The binder covers a face of the target made mostly of β-strands, edged by loops and a short stretch of helix. The target is the DUF695 domain-containing protein of Leptonema illini, possibly just one domain of it, and the binder is a nanobody. All structures and binding effects here are model predictions, so experiments might show something different.

Target sequence: MGNDLSQIHITESWKVLNLQTGTTNAIVRINEGLSSIKGHPSLSNRIGIAMPLPPEISMDDLNSIEDFLFDSSEASNNRFIIAVIITAPEFREFVLYLNDPSDAIKVIENMKRKYPKWQFQYYVKSDPNWEGYSEFLR

Starting nanobody: QVQLQESGGGLVQAGGSLRLSCVASGRISDSDYMVWFRQAPGKERKFVAAINIALIIYAESVKGRFTISRDNAKNTVHLQMNSLKPEDTAVYYCHSENFARGREYWGKGTQVTVSS

Structure prediction before any mutation:
Amino acid sequence: MGNDLSQIHITESWKVLNLQTGTTNAIVRINEGLSSIKGHPSLSNRIGIAMPLPPEISMDDLNSIEDFLFDSSEASNNRFIIAVIITAPEFREFVLYLNDPSDAIKVIENMKRKYPKWQFQYYVKSDPNWEGYSEFLR
Amino acid sequence: QVQLQESGGGLVQAGGSLRLSCVASGRISDSDYMVWFRQAPGKERKFVAAINIALIIYAESVKGRFTISRDNAKNTVHLQMNSLKPEDTAVYYCHSENFARGREYWGKGTQVTVSS
């Protein structure tokens, strides 16, 4: 039961938040449609995938990377789900939820091979209550 | 409420090293962004380095010379500055940022002076 992700229905409802902290501006995209499955026992791990945004990176580069991640999620039958995308002046971070972190790590390795010009870092954290998603809900 | 206090600044000759520390007096989550900025006299405040749980970013001008690190047990962020140059002379500010809560905190700064 807890590991069967084939029964999960993903509703796409992306909201854009323009968050300012005085001297810094970030654009946060959050799929509010995931609120119906947040905390699912088979989606208890969070991975943040982050990339620095050097001056030469183009919007086409960023769109391609993002499409790669969403296409990979779809090809995996939602074995990992992209929940939040944070874009700050110096970096972009994708926040994913999944059961087995190795599924996203394989995708990150493929992403590094496809985009060798850009840098990608990641972390893995247990987050059964989806705190990394819920903190952005308004 | 978070309060930030920098230390470790001082006068050093070019080519020398300094280690800055920033101690936070309140809760800093793993996902908060801790940032070093610097401001030279008469210049705009500029980004130096940032760290969160695993993400580390450097300004191009300090890559390979500066290392940012975080000690969660001591609630402290460090900036190891090696191979210092006179153009690194500035007041260095510790900054914490939580985009989800729309909050930021600044330290009062610590002076770094690099003599030729």
């Amino acid at each position: 039961m807890g590991n069967d992700l084939s029964q999960i229905h993903i509703t796409e409802s992306w909201k854009v938040l323009n968050l300012q902290t005085g001297t810094t501006n970030a654009i946060v995209r959050i799929n509010e449609g995931l609120s119906s499955i947040k905390g699912h026992p088979s989606l208890s791990n969070r991975i943040g995938i982050a990339m620095p945004l050097p001056p030469e990176i183009s919007m086409d580069d960023l769109n391609s990377i993002e499409d790669f991640l969403f296409d990979s999620s779809e090809a995996s039958n939602n074995r990992f789900i992209i929940a939040v995308i944070i874009t700050a002046p110096e970096f972009r971070e994708f926040v994913l939820y999944l059961n087995d972190p190795s599924d996203a790590i394989k995708v990150i390795e493929n992403m590094k091979r496809k985009y060798p010009k850009w840098q990608f870092q990641y972390y893995v954290k247990s987050d059964p209550n989806w705190e990394g998603y819920s903190e952005f809900l308004r | 409420q978070v309060q930030l206090q920098e230390s470790g600044g001082g006068l050093v000759q070019a080519g020398g090293s300094l280690r800055l520390s920033c101690v936070a007096s309140g809760r800093i989550s793993d996902s908060d962004y801790m940032v070093w900025f610097r401001q030279a006299p008469g210049k705009e405040r500029k980004f130096v380095a940032a760290i969160n749980i695993a993400l580390i970013i450097y300004a191009e001008s300090v890559k390979g010379r500066f290392t940012i690190s975080r000690d969660n047990a001591k609630n402290t962020v460090h900036l190891q500055m090696n191979s210092l140059k006179p153009e690194d002379t500035a007041v260095y500010y510790c900054h914490s940022e939580n985009f989800a809560r729309g909050r930021e905190y600044w330290g009062k700064g610590t002076q770094v002076t690099v003599s030729s």

Numbering is sequential along each chain and follows no antibody scheme. Substitutions are always in the binder, and each design is made from and compared with the working design, the best one so far.

## Design 1: CDR1 and CDR3

With S31->N and F99->S, the nanobody is predicted to bind more weakly, and the starting design stays. Binder S31 only grazes target E135, whereas F99 lies against target T21, T24, A26 and A88. Losing that ring is a plausible cost, but the variant has no reliable pose to separate the two effects.

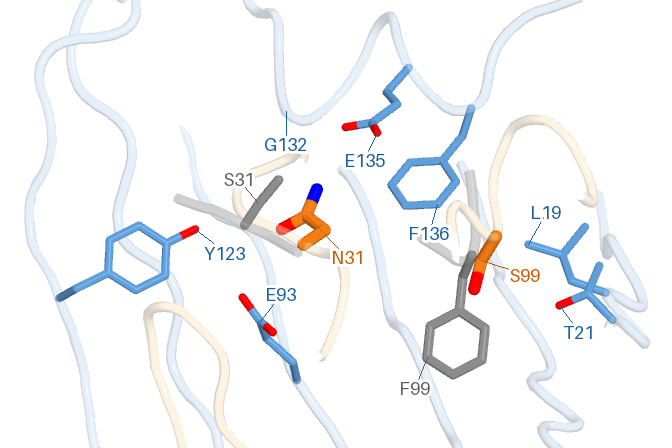
F99->S and S31->N near target T21 and E135, with old side chains gray, new ones orange and target residues blue. The close-ups each come from a single predicted structure, whose polar contacts are dashed; only those that persist from model to model count as bonds in the text.

## Design 2: Isomers in CDR2

L55->I with I57->L is predicted to bind more tightly and becomes the working design. Binder position 55 keeps target A50 and F91 and adds M51 and P52; position 57 keeps target E90 and F91 and also reaches P52. Moving the side-chain branches seems to fit this nonpolar patch better, although binder Y33 loses its hydrogen bond to target E93.

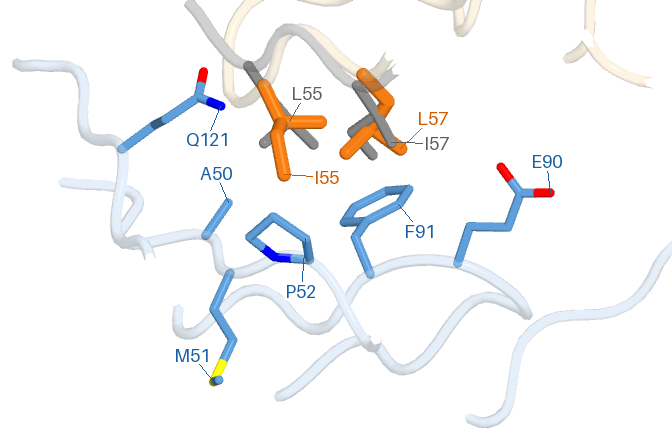
L55->I and I57->L beside target A50, M51, P52 and F91.

## Design 3: Ring side chains in CDR3

Combining F99->Y and R103->H gives a design predicted to bind much more weakly, so both are dropped. Binder F99 rests on a patch including target L19, A26 and A88, while R103 hardly meets target T21. A hydroxyl may be awkward in that nonpolar setting, but without a dependable pose this remains conjecture.

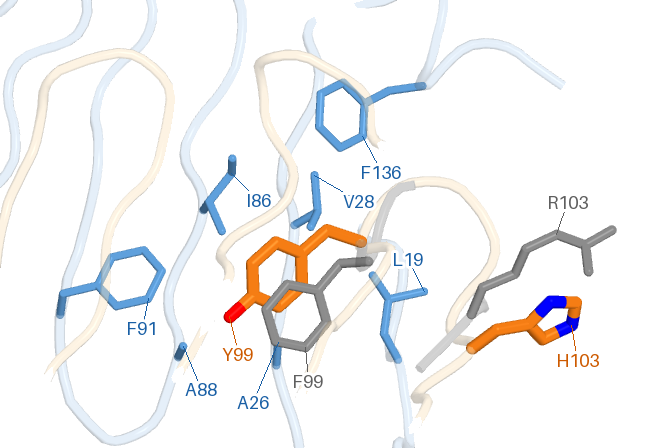
F99->Y and R103->H, with target L19, A26, A88 and F91.

## Design 4: Positions 53 and 103

The pair I53->V and R103->Y is predicted to bind far more weakly and is discarded. Binder I53 leans on target Y123, which the shorter valine may cover less well. No trustworthy pose emerges here either. Both designs replacing R103 fare badly, so its faint contact with target T21 does not prove it dispensable.

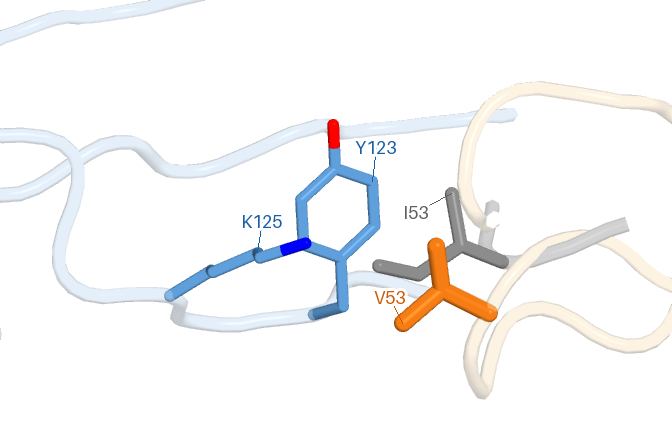
I53->V next to target Y123 and K125.

## Design 5: Tryptophan and lysines

Y33->W, N52->K and I56->K together yield a nanobody predicted to bind much more tightly, and all three carry forward. Where binder Y33 lay against target F91, the broader tryptophan spans A50, F91 and E93 and hydrogen-bonds to E93. Binder N52 only brushed target F91; K52 lies along Y123 and forms a salt bridge with E93.

Binder position 56 loses its backbone hydrogen bond to target Q121, while I55 trades target M51 and P52 for Y122 and Y123. Better packing and pairing around target E93 probably help, though no substitution is tested alone.

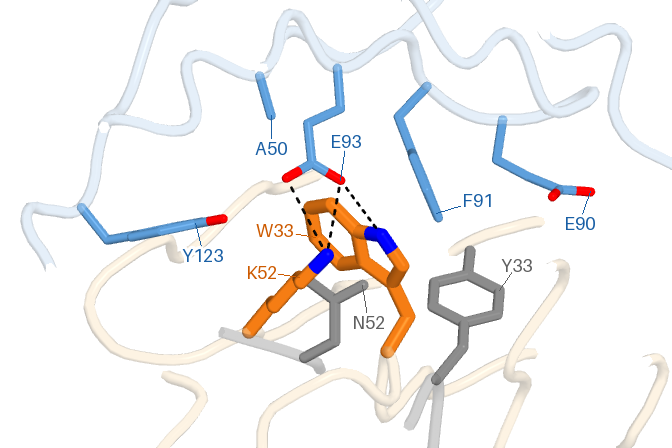
Y33->W and N52->K around target F91, E93 and Y123.

## Design 6: Positions 33, 57 and 102

After W33->Y, L57->Q and G102->D, the binder is predicted to bind far more weakly, and the working design stands. Binder Y33 keeps the hydrogen bond to target E93 but packs only against F91. Binder L57 covered target A50, M51, P52, F91 and Q121, of which polar glutamine retains just F91. The lost packing apparently outweighs a new contact between binder D102 and target L19 and extra polar bonds from CDR1.

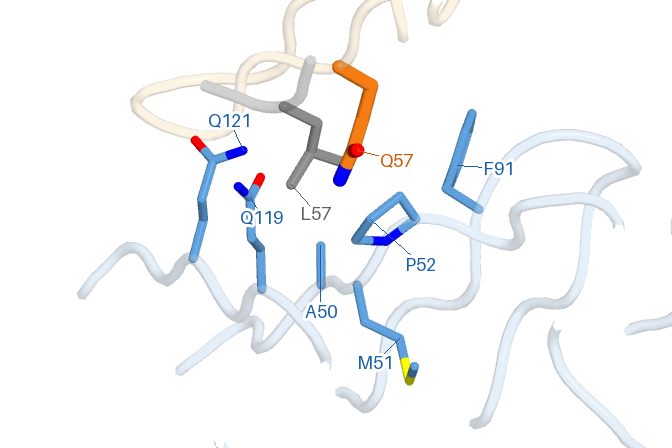
L57->Q facing target A50, M51, P52 and F91.

## Design 7: Positions 30, 31 and 55

A design carrying D30->G, S31->R and I55->V is predicted to bind much more weakly and is set aside. Glycine removes binder D30's salt bridge to target K125, while R31 makes one with target E131. Binder V55 still touches target Q121, Y122 and Y123 but loses A50. Both losses may matter, as may moving CDR1 toward positive charge near a target lysine.

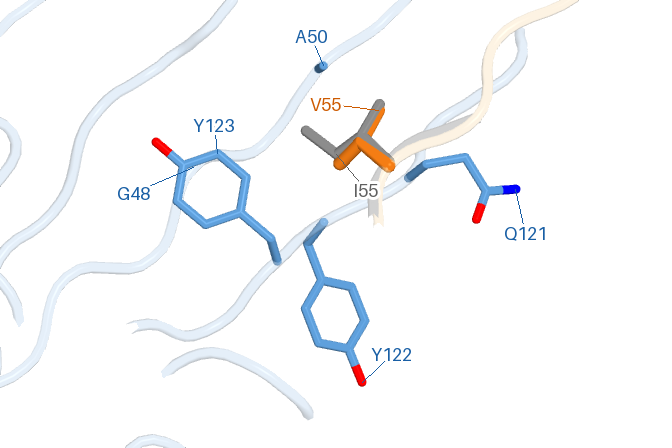
I55->V among target A50, Q121, Y122 and Y123.

## Design 8: Polar side chains in CDR3

F99->N plus G102->K is predicted to bind more weakly, and neither is kept. Of the patch under binder F99, asparagine holds only target A26. Binder K102, like the glycine, merely skims the target near Q20 and T21. The lysine thus seems to offer little in return for the ring's broad contact.

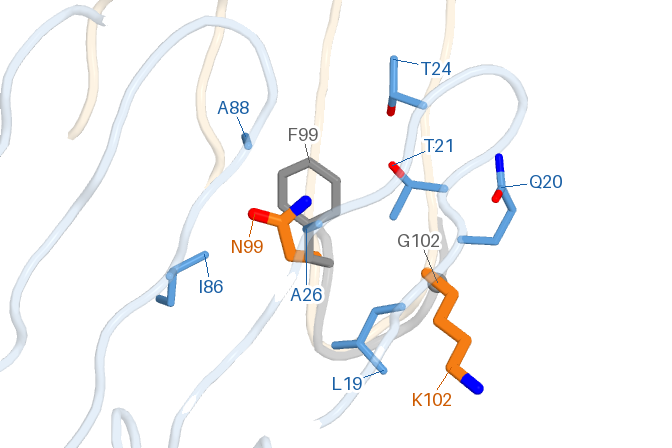
F99->N and G102->K near target Q20, T21, A26 and A88.

## Design 9: Tryptophan and proline

With L57->W and G102->P, the design is predicted to bind far more weakly and goes no further. Binder P102 settles against target L19, Q20 and T21, which glycine scarcely reached. However, W57 loses target F91, and binder W33 loses target A50 and E93. The bulky ring may displace its neighbors, or proline may distort CDR3.

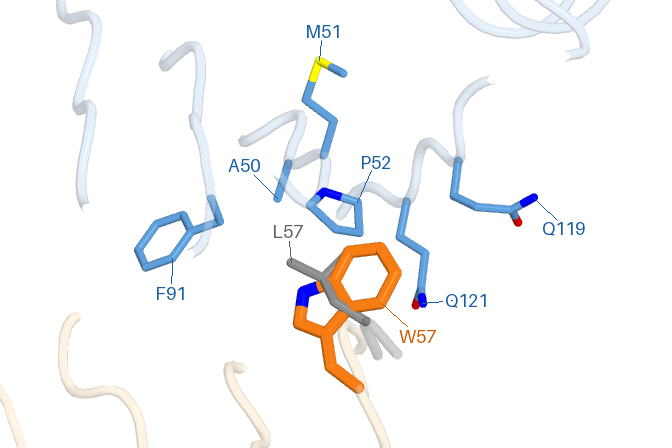
L57->W beside target A50, P52, F91 and Q121.

## Design 10: Positions 54, 58 and 98

The combination of A54->T, Y58->E and N98->P is predicted to bind much more weakly, leaving the working design unchanged. Binder position 54 exchanges packing on target Y123 for a hydrogen bond to the Y122 backbone, and position 58 loses its backbone bond to target Q119. Binder position 98 has only a glancing contact either way, but proline may reshape the loop, since neighboring F99 leaves target T21 and T24.

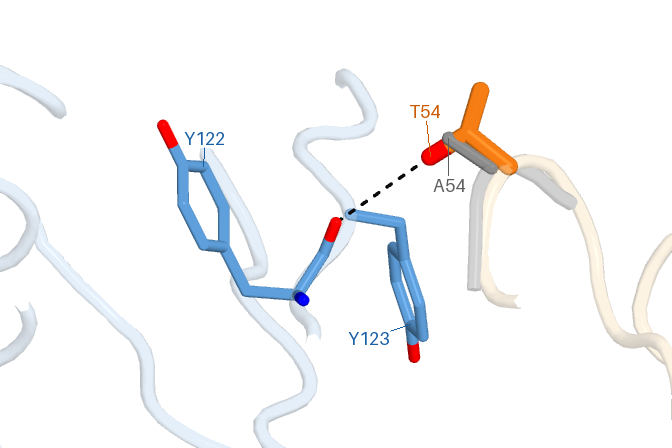
A54->T alongside target Y122 and Y123.

## Design 11: Positions 57 and 104

L57->Y and E104->S produce a binder predicted to bind far more weakly, so neither is adopted. Binder Y57 keeps most of leucine's packing and adds hydrogen bonds to the backbone of target A50 and Q121, but binder W33 again loses target E93. Binder S104 still touches target T21 yet lacks glutamate's hydrogen bonds to T21 and T23. New bonds in one place seemingly cannot offset disruption elsewhere.

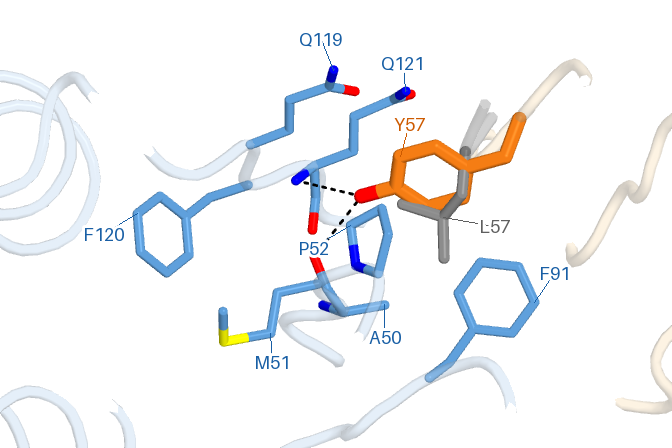
L57->Y near target A50, P52, F91 and Q121.

## Design 12: Moving an acidic group

With S31->D and E97->I, the nanobody is predicted to bind more tightly, and this becomes the working design. Where binder S31 grazed target E135, aspartate forms salt bridges with target R46 and K125. Binder E97 sat near the like-charged target E90; isoleucine removes that pairing and packs against target T21 and T24. Binder F99 shifts off those threonines toward target I86 and F91. Better charge matching is a likely explanation, even though binder K52 now lies near target R46.

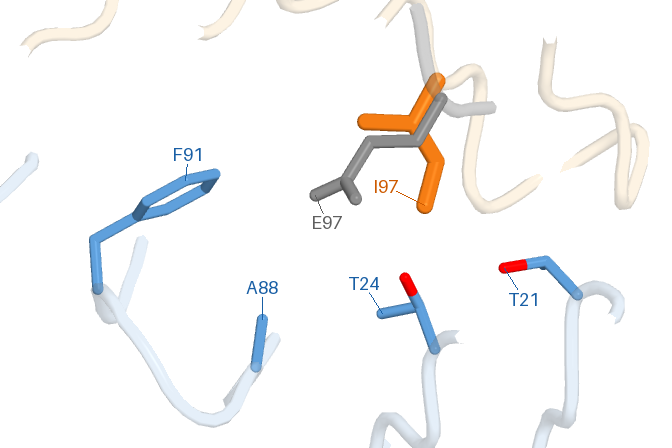
E97->I with target T21, T24, A88 and F91.

## Design 13: Neighbors in CDR3

F99->Y paired with A100->V is predicted to bind more weakly and is not retained. Binder Y99 keeps target A26, I86 and F91 but loses A88 and F136. Binder V100 adds target G132 to alanine's contacts with E135 and F136. The hydroxyl may unsettle the ring, although valine could also crowd the helix.

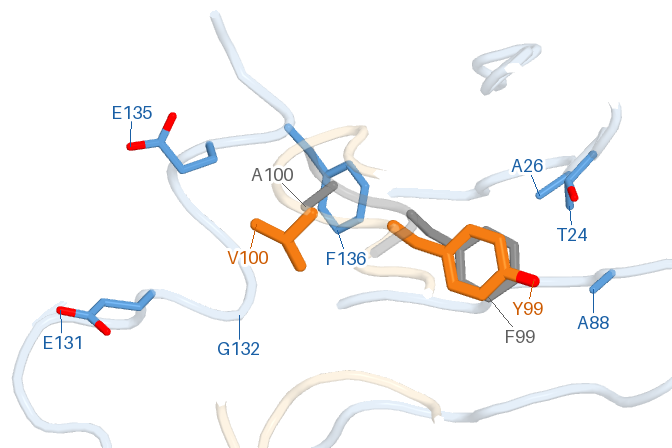
F99->Y and A100->V near target A26, A88, E135 and F136.

## Design 14: Positions 35, 99 and 100

Together, V35->A, F99->H and A100->V give a design predicted to bind much more weakly, and all are dropped. Binder H99 leaves phenylalanine's site and only brushes target L19. Binder V100 keeps target E135 but loses F136, and A35 gives up a faint touch on target F91. Histidine's polar ring appears ill suited to this hydrophobic site.

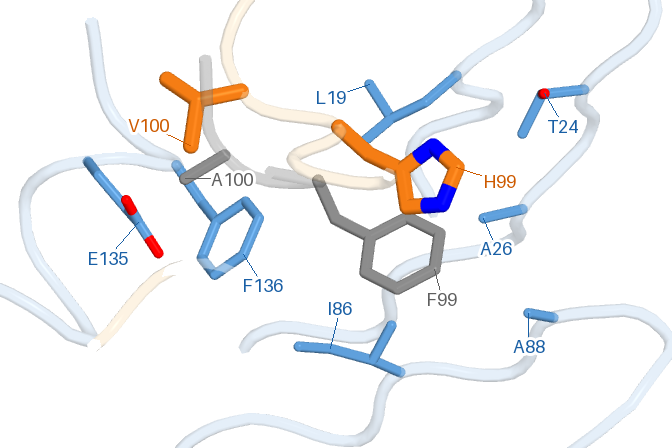
F99->H and A100->V with target L19, I86, E135 and F136.

## Design 15: Aliphatic exchanges

The variant with L57->V and I97->L is predicted to bind far more weakly, so the working design remains. Binder V57 retains target P52 and Q121 but loses A50, M51 and F91, while L97 keeps target T21 and loses T24. Both stay nonpolar, which suggests that length and branching matter as well as hydrophobicity.

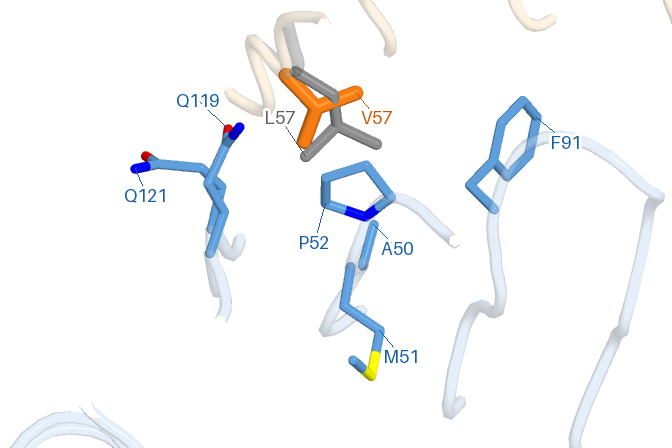
L57->V opposite target A50, M51, P52 and F91.

## What this target wants

The best overall is design 12, predicted to bind much more tightly than the start. It carries S31->D, Y33->W, N52->K, L55->I, I56->K, I57->L and E97->I.

Final nanobody: QVQLQESGGGLVQAGGSLRLSCVASGRISDDDWMVWFRQAPGKERKFVAAIKIAIKLYAESVKGRFTISRDNAKNTVHLQMNSLKPEDTAVYYCHSINFARGREYWGKGTQVTVSS

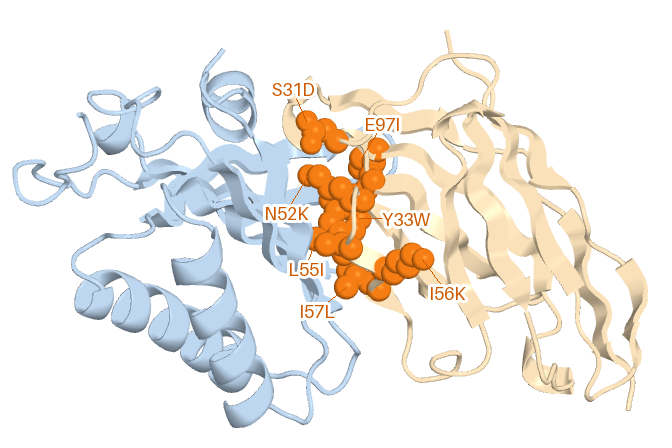
The final complex, with the target pale blue, the binder pale orange and side chains that differ from the start as orange spheres.

Because substitutions come in groups, preferences at single positions are inferences. The predictions favor closely fitted hydrophobic side chains around target A50, F91 and Y123: tryptophan at binder position 33, isoleucine at 53 and 55, and leucine at 57. In CDR3 they favor isoleucine at 97 against target T21 and T24, phenylalanine at 99 against target A26, I86 and A88, and alanine at 100 by the helix.

Around this packing, they favor complementary polar groups: binder K52 and the W33 ring nitrogen toward target E93, binder D31 toward target R46 and K125, and binder E104 toward the target's threonines at 21, 23 and 24.

The predictions argue against polar replacements for binder F99, smaller, bulkier or polar side chains at 57, shortening 53 or 55, and an acid at 97 near target E90. Designs that replace R103 or put proline in CDR3 also fare poorly, though the cause is less clear.